Designing a minibinder against ribosomal protein eS6

One lysine stands out at this site on the small ribosomal subunit protein eS6 of Methanosarcina barkeri: it pairs with two glutamates of the starting binder while lying against a tyrosine. That binder has 68 residues and three helices. All structures here are computed, and every gain or loss of binding is a prediction, not a measurement.

Target sequence: MANFKVVVSDPKEGRAYQIDVKDAEANALIGKSIGDVVDGAVFGLSGYKVKITGGCDGSGFVMKPDLLGPRRQRILMAVGVGYTPKHPGQRRRKMVRGKEVAPDIVQINAKVVEYGSKSIKALLGLEAPAEAPAEAPAE

Starting binder: DDYYREEAREYRRIFYKHYNKLSRKEQRMISRLLMQLFEELAKPDYDFDAVMNAIMILQSFLGDYENQ

Predicted complex (target, then binder):
């Protein structure tokens, strides 16, 4: 069952939005990879284009852009960047996820790279009209 | 250290390496998020969902820079 929580960041606003993508729209993301630009319509953001920047699977393993394919891989981690084993007897290793979106991904992270004519808030139905003039009153 | 503390440190490094490429709003948001993330990670029984959510938001802004 493909069902993703998508975090879309807006660099101009400095804000992230969480969007649930289900079923048919979610299937369109399967096979995409980190670095791919996809049509924002998949996320309800018609007119936008977004770039996939990451994600994680149901076990909490994070996608990495330099690993090919959709599978988990163990990468031996160098001791030194603050890594200390929490469990005696374990080899130092880190399970990470390849860059390709697969059905067992649960969250996809993306970044706006082309803006449409309507705001993200308007397209997602997040704003009532109550706040439309508030940004100007300091004048 | 655990898996998510290492991820948090990676995004902190990426944030400072590429700080000047980020908008002022991104700089403020990510600074606050990183502070909150490390405060939560300092707890022996931290909230996993809160930590994962913070890391995912960090990746949404910073993932483009991971290979740079």
């Amino acid at each position: 069952m493909a069902n993703f929580k998508v975090v879309v960041s807006d660099p101009k606003e400095g804000r992230a939005y969480q969007i649930d993508v289900k079923d048919a729209e979610a299937n369109a993301l399967i096979g995409k990879s980190i670095g791919d630009v996809v049509d924002g319509a998949v996320f309800g953001l018609s007119g936008y284009k977004v770039k996939i920047t990451g994600g994680c699977d149901g076990s909490g393993f994070v996608m990495k852009p330099d690993l090919l394919g959709p599978r988990r891989q163990r990468i031996l981690m160098a001791v030194g960047v603050g890594y200390t084993p929490k469990h005696p007897g374990q080899r130092r290793r880190k399970m990470v996820r390849g860059k390709e979106v697969a059905p067992d991904i649960v969250q996809i992270n993306a970044k706006v790279v082309e803006y449409g004519s309507k705001s993200i808030k308007a397209l997602l139905g997040l704003e009532a009209p109550a706040e439309a003039p508030a940004e100007a009153p300091a004048e | 250290d655990d898996y998510y503390r290492e991820e948090a440190r990676e995004y902190r490094r990426i944030f400072y390496k590429h700080y000047n490429k980020l908008s002022r709003k991104e700089q403020r948001m990510i600074s606050r998020l990183l502070m909150q993330l490390f405060e939560e990670l300092a707890k022996p029984d931290y909230d996993f969902d809160a930590v994962m959510n913070a890391i995912m938001i960090l990746q949404s802004f910073l993932g483009d820079y991971e290979n740079q």

The lysine, target Lys94, faces helix 1. Helix 2 meets the target loop around Pro11, and helix 3 crosses the strands bearing Ser9, Thr53 and Asn109. Each candidate makes changes to the best binder so far, the incumbent, and is compared with it.

What does Met56Asn+Phe61Leu+Glu66Met do to the starting design?

Result: It is predicted to impair binding greatly. Originally, helix 3 sets Met56 against target Val62, Gln107 and Asn109, and Phe61 against target Ser9, Gly14 and Arg15, while Glu66 in the tail pairs with target Lys64. The candidate cannot be placed reliably, and no single change can be blamed.

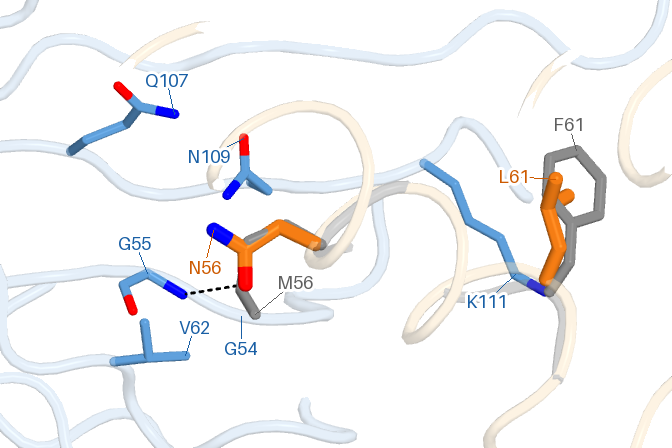
Met56Asn and Phe61Leu are shown with target Val62, Asn109 and Lys111, old side chains in gray, new in orange and target residues in blue. In every panel, a dashed line is a polar contact in that particular model; only those that persist from model to model count as bonds in the text.

How does Ala50Lys, in helix 3, fare?

Result: It is superior by the score and becomes the incumbent. Neither side chain touches the target steadily. Elsewhere, binder Glu10 gains contacts with target Val81 and Gly82, so the benefit may be indirect.

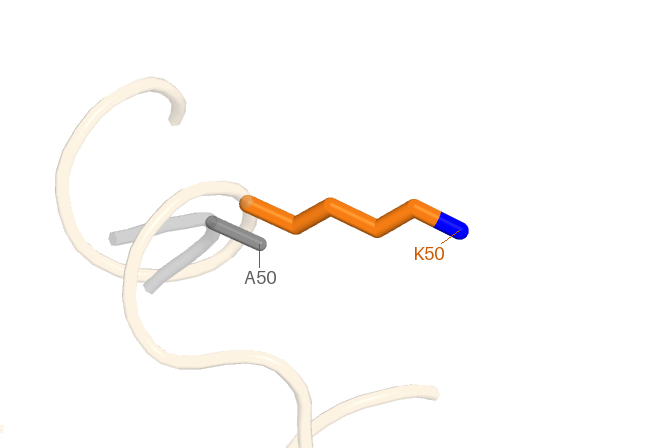
Ala50Lys is shown with no target residue close enough to draw.

What follows from Lys25Tyr+Met56Asp+Phe61Leu?

Result: This candidate is far inferior by the score. It replaces Lys25 of helix 2, which lies against target Glu13, and two hydrophobic contact residues of helix 3. No dependable pose emerges, and the effects cannot be separated.

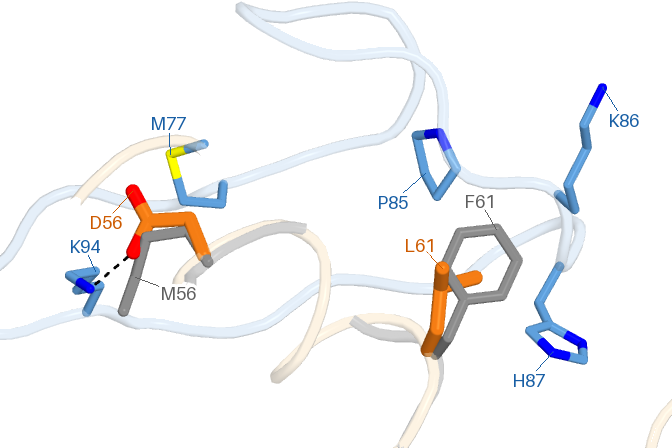
Phe61Leu and Met56Asp appear with target Met77, Pro85 and Lys94, the old binder overlaid on the new pose.

What does Phe61Leu do alone?

Result: It is predicted to impair binding severely. The binder's ring rests on target Ser9, Gly14 and Arg15, and with leucine the placement becomes uncertain. A flat ring probably covers the backbone exposed at glycine better than a branched side chain can.

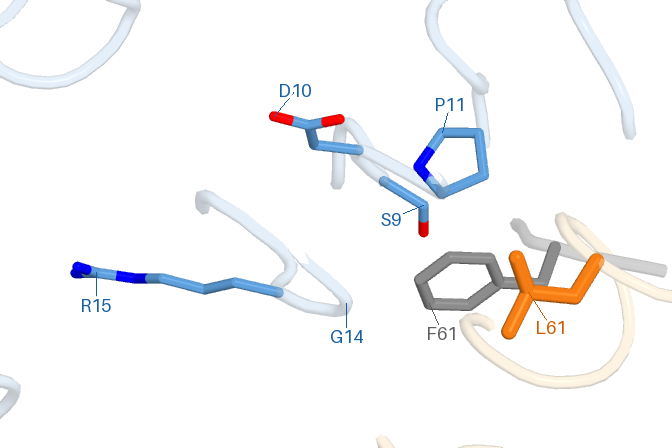
Phe61Leu is shown beside target Ser9, Gly14 and Arg15.

How does Tyr3Leu+Met56Leu+Ser60Leu compare?

Result: By the score it is far inferior. In the incumbent, Tyr3 hydrogen-bonds to the backbone of target Val62 and Met95, and Ser60 fits against target Val7 and Asn109. Leucine lacks tyrosine's hydroxyl and outsizes serine, but without a trustworthy pose the cause stays open.

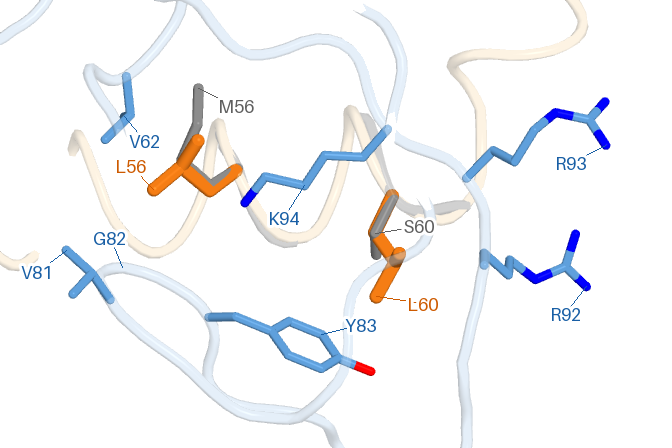
Met56Leu and Ser60Leu appear with target Val62, Tyr83 and Lys94, the old binder overlaid on the new pose.

What happens with Met56Asn by itself?

Result: It is predicted to improve binding and is carried forward. Asparagine stays against target Gln107 and Asn109 and adds a hydrogen bond to the latter, suggesting that a compact polar group suits these amides. The first candidate's loss therefore seems to involve its other changes.

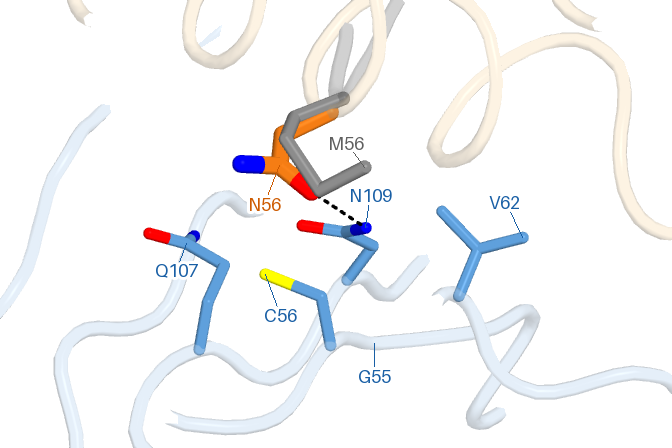
Met56Asn is shown with target Cys56, Gln107 and Asn109.

What comes of Arg5Glu+Tyr16Arg+Glu39Asp, in helices 1 and 2?

Result: The candidate is superior by the score, and all three changes join the incumbent. None makes a lasting target contact before or after, so none can be credited. Helix 1 does engage further, with Glu6 reaching target Tyr83 and Arg9 reaching target Thr84 and Lys86.

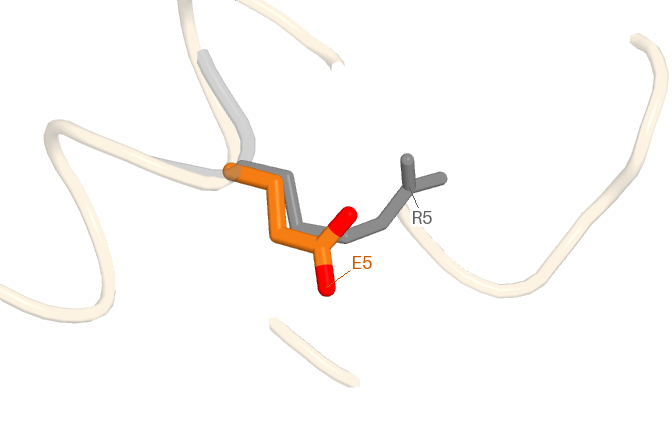
Arg5Glu is shown with no target residue within drawing range.

Where does Glu10Ser+Arg13Thr+Lys25Glu stand?

Result: It is inferior by the score. Binder Glu10 and Arg13 both hydrogen-bond to target Thr84, whereas serine only grazes target Gly82 and threonine has no regular partner. Binder Glu25 lies against target Lys12 and Glu13. Shorter reach from helix 1 is a plausible cause, though not an isolated one.

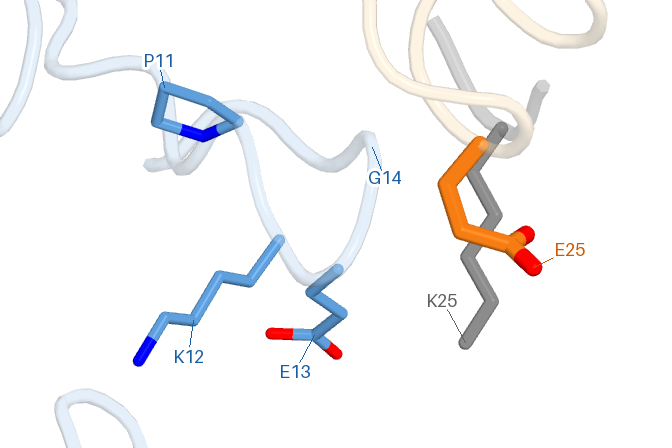
Lys25Glu is shown beside target Pro11, Lys12 and Glu13.

What is the effect of Glu66Leu in the binder's tail?

Result: It is predicted to impair binding greatly. Leucine still touches target Pro65 but cannot form the salt bridge to target Lys64, and binder Glu6 also loses target Arg92. The charge seems to matter more than the packing.

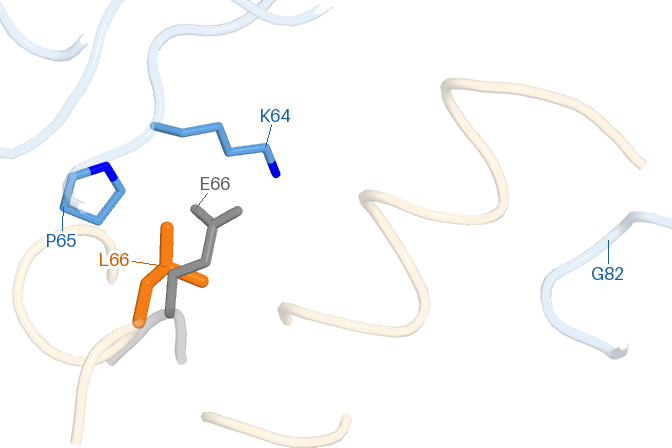
Glu66Leu is shown with target Lys64, Pro65 and Gly82.

How does Glu6Phe+Glu7Trp+Gly63Thr perform?

Result: It proves far inferior by the score. Both glutamates pair with target Lys94, Glu6 also with target Arg92 and Glu7 with target Lys64, while binder Gly63 just brushes target Thr53. The candidate has no settled pose. Aromatic rings probably suit this basic patch poorly, although threonine may contribute.

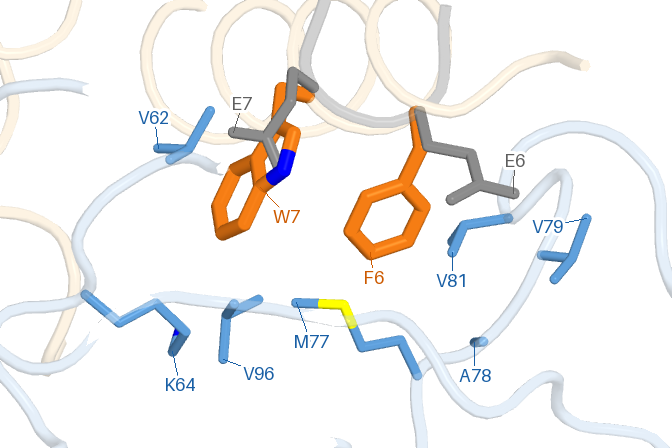
Glu6Phe and Glu7Trp are shown with target Val62, Lys64 and Val81.

What about Glu5Met+Phe61Leu+Asp64Glu?

Result: The combination is predicted to impair binding sharply. Binder position 5 stays clear of the target, and Glu64 keeps the salt bridges to target Lys51 and Lys111. Leu61 retains target Ser9 but loses Gly14 and Arg15, making it the likeliest cause given its effect alone.

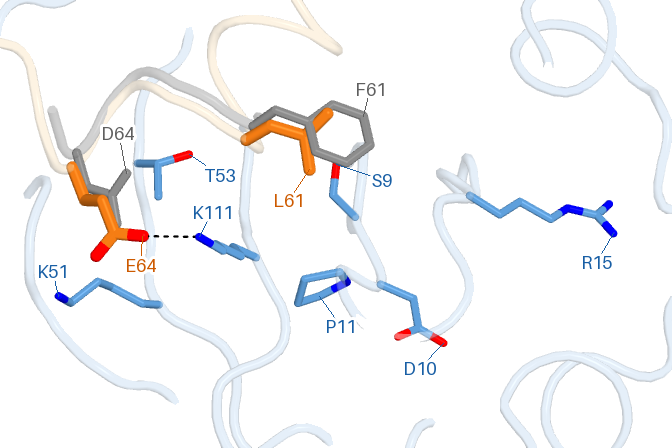
Phe61Leu and Asp64Glu are shown with target Ser9, Lys51 and Lys111.

What does Glu26Trp do in helix 2?

Result: It is far inferior by the score. The glutamate lies against target Pro11, and with tryptophan no convincing arrangement is found. The large ring may not fit beside this loop, but the contacts do not establish that.

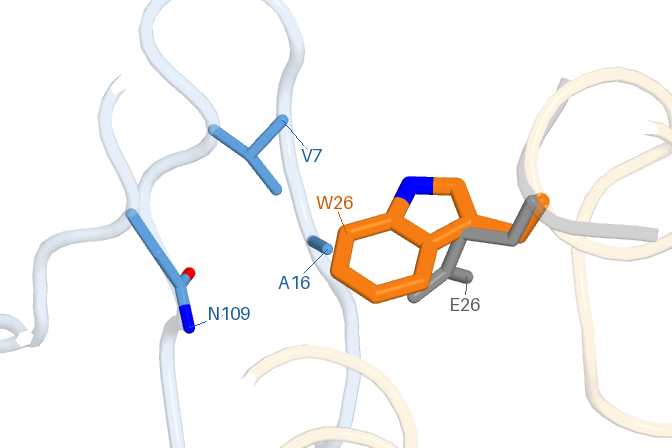
Glu26Trp appears with target Val7, Ala16 and Asn109, the old binder overlaid on the new pose.

How does Ser60Ile, in helix 3, turn out?

Result: It is predicted to impair binding severely. Serine sits against target Asn109 while its backbone hydrogen-bonds to target Ser9. Isoleucine leaves the pose in doubt, as did the combination containing Ser60Leu, suggesting little room for bulk here.

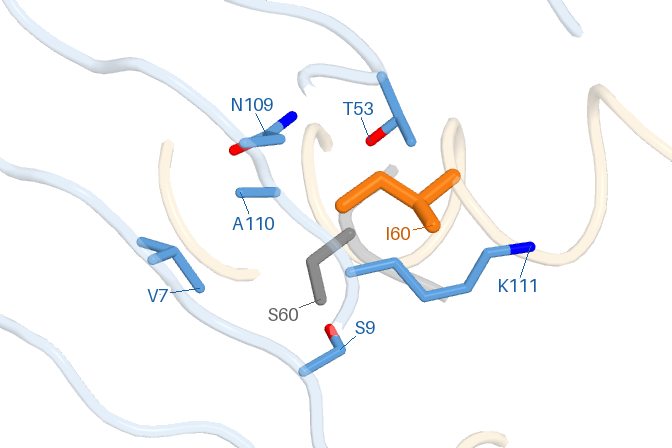
Ser60Ile is shown among target Val7, Ser9, Thr53 and Asn109.

What follows from Asn56Ser?

Result: It is about level by the score, so the incumbent stays. Serine keeps contact with target Gln107 but gives up the hydrogen bond to target Asn109. That bond thus appears dispensable, and small size or polarity may better explain asparagine's advantage over methionine.

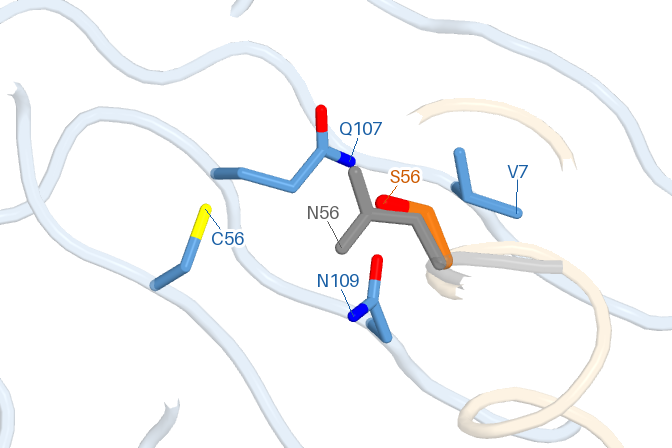
Asn56Ser is shown with target Cys56, Gln107 and Asn109.

How does Phe61Trp compare?

Result: By the score it is far inferior. Tryptophan keeps phenylalanine's contacts and adds target Asp10 and Pro11, yet helix 1 loses contacts with target Tyr83, Thr84 and Arg92. The larger ring may shift the whole binder, trading a distant fit for a local one.

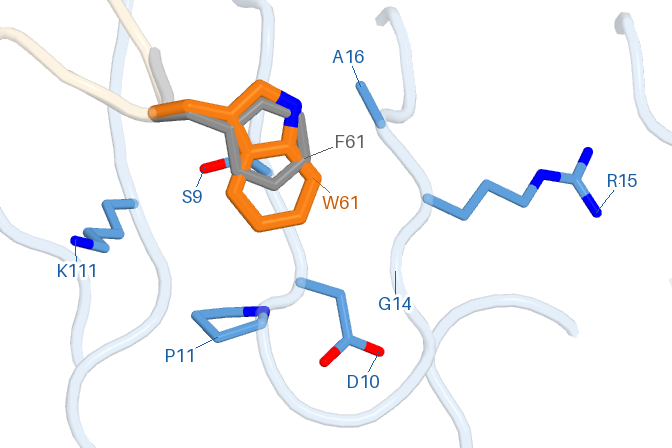
Phe61Trp is shown with target Ser9, Asp10, Pro11, Gly14 and Arg15.

What happens with Tyr3Phe, in helix 1?

Result: It is predicted to impair binding greatly. The ring still meets target Lys94, but the hydrogen bonds to the backbone of target Val62 and Met95 vanish, as does the salt bridge from binder Glu6 to that lysine. The hydroxyl probably anchors this end of the helix.

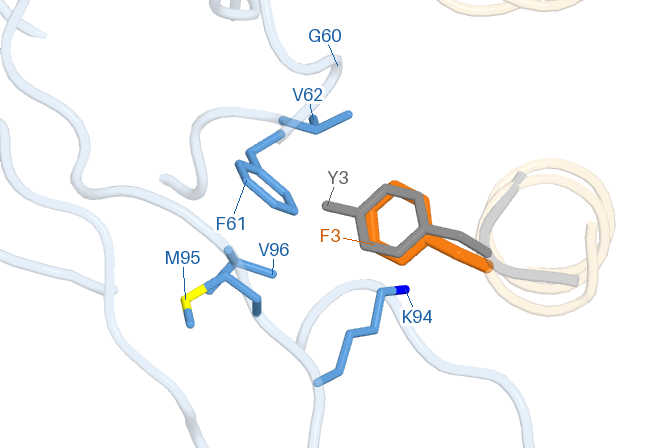
Tyr3Phe is shown with target Val62, Lys94 and Met95.

What is the effect of Gln59Met, in helix 3?

Result: The candidate is far inferior by the score. Glutamine hydrogen-bonds to target Asn109 and the backbone of target Gly55. Methionine is similar in length but lacks the amide, which may be why no reliable pose is found.

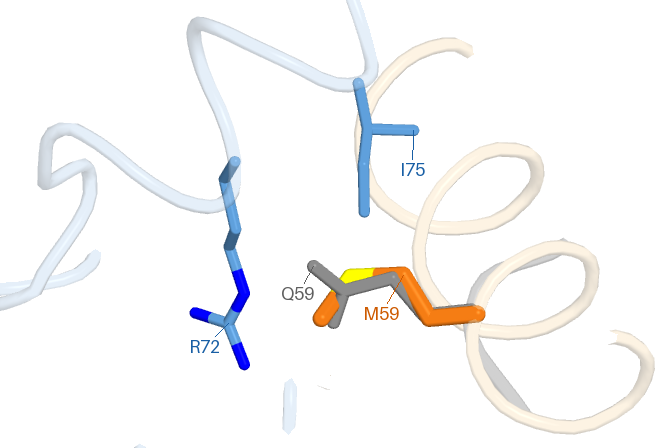
Gln59Met appears with target Arg72 and Ile75, the old binder overlaid on the new pose.

The best design overall carries Arg5Glu+Tyr16Arg+Glu39Asp+Ala50Lys+Met56Asn. It is far superior to the start by the score, and its interface is predicted with moderate confidence.

Final binder: DDYYEEEAREYRRIFRKHYNKLSRKEQRMISRLLMQLFDELAKPDYDFDKVMNAINILQSFLGDYENQ

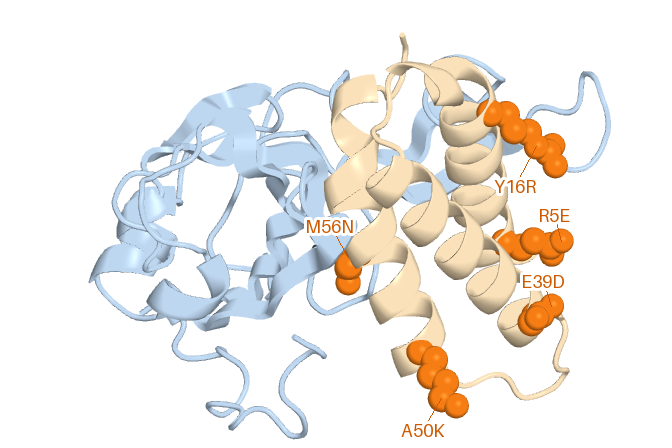
The final complex shows the target in pale blue and the binder in pale orange, with side chains that differ from the start as orange spheres.

On helix 1, the predictions favor tyrosine at position 3, with its hydroxyl bonding to the target backbone. Less certainly, since they were changed only in groups, they favor glutamates at 6 and 7 around target Lys94 and long polar residues at 10 and 13 reaching target Thr84.

On helix 3, they favor a compact polar residue at 56, glutamine at 59, a small side chain at 60 and phenylalanine at 61, followed in the tail by an acid at 66 for target Lys64. They argue against bulk at binder positions 26 and 60, leucine or tryptophan at 61, and trading the polar groups at 3, 59 or 66 for hydrophobic ones. Positions outside the interface are also worth varying, since four of the five retained changes lie there.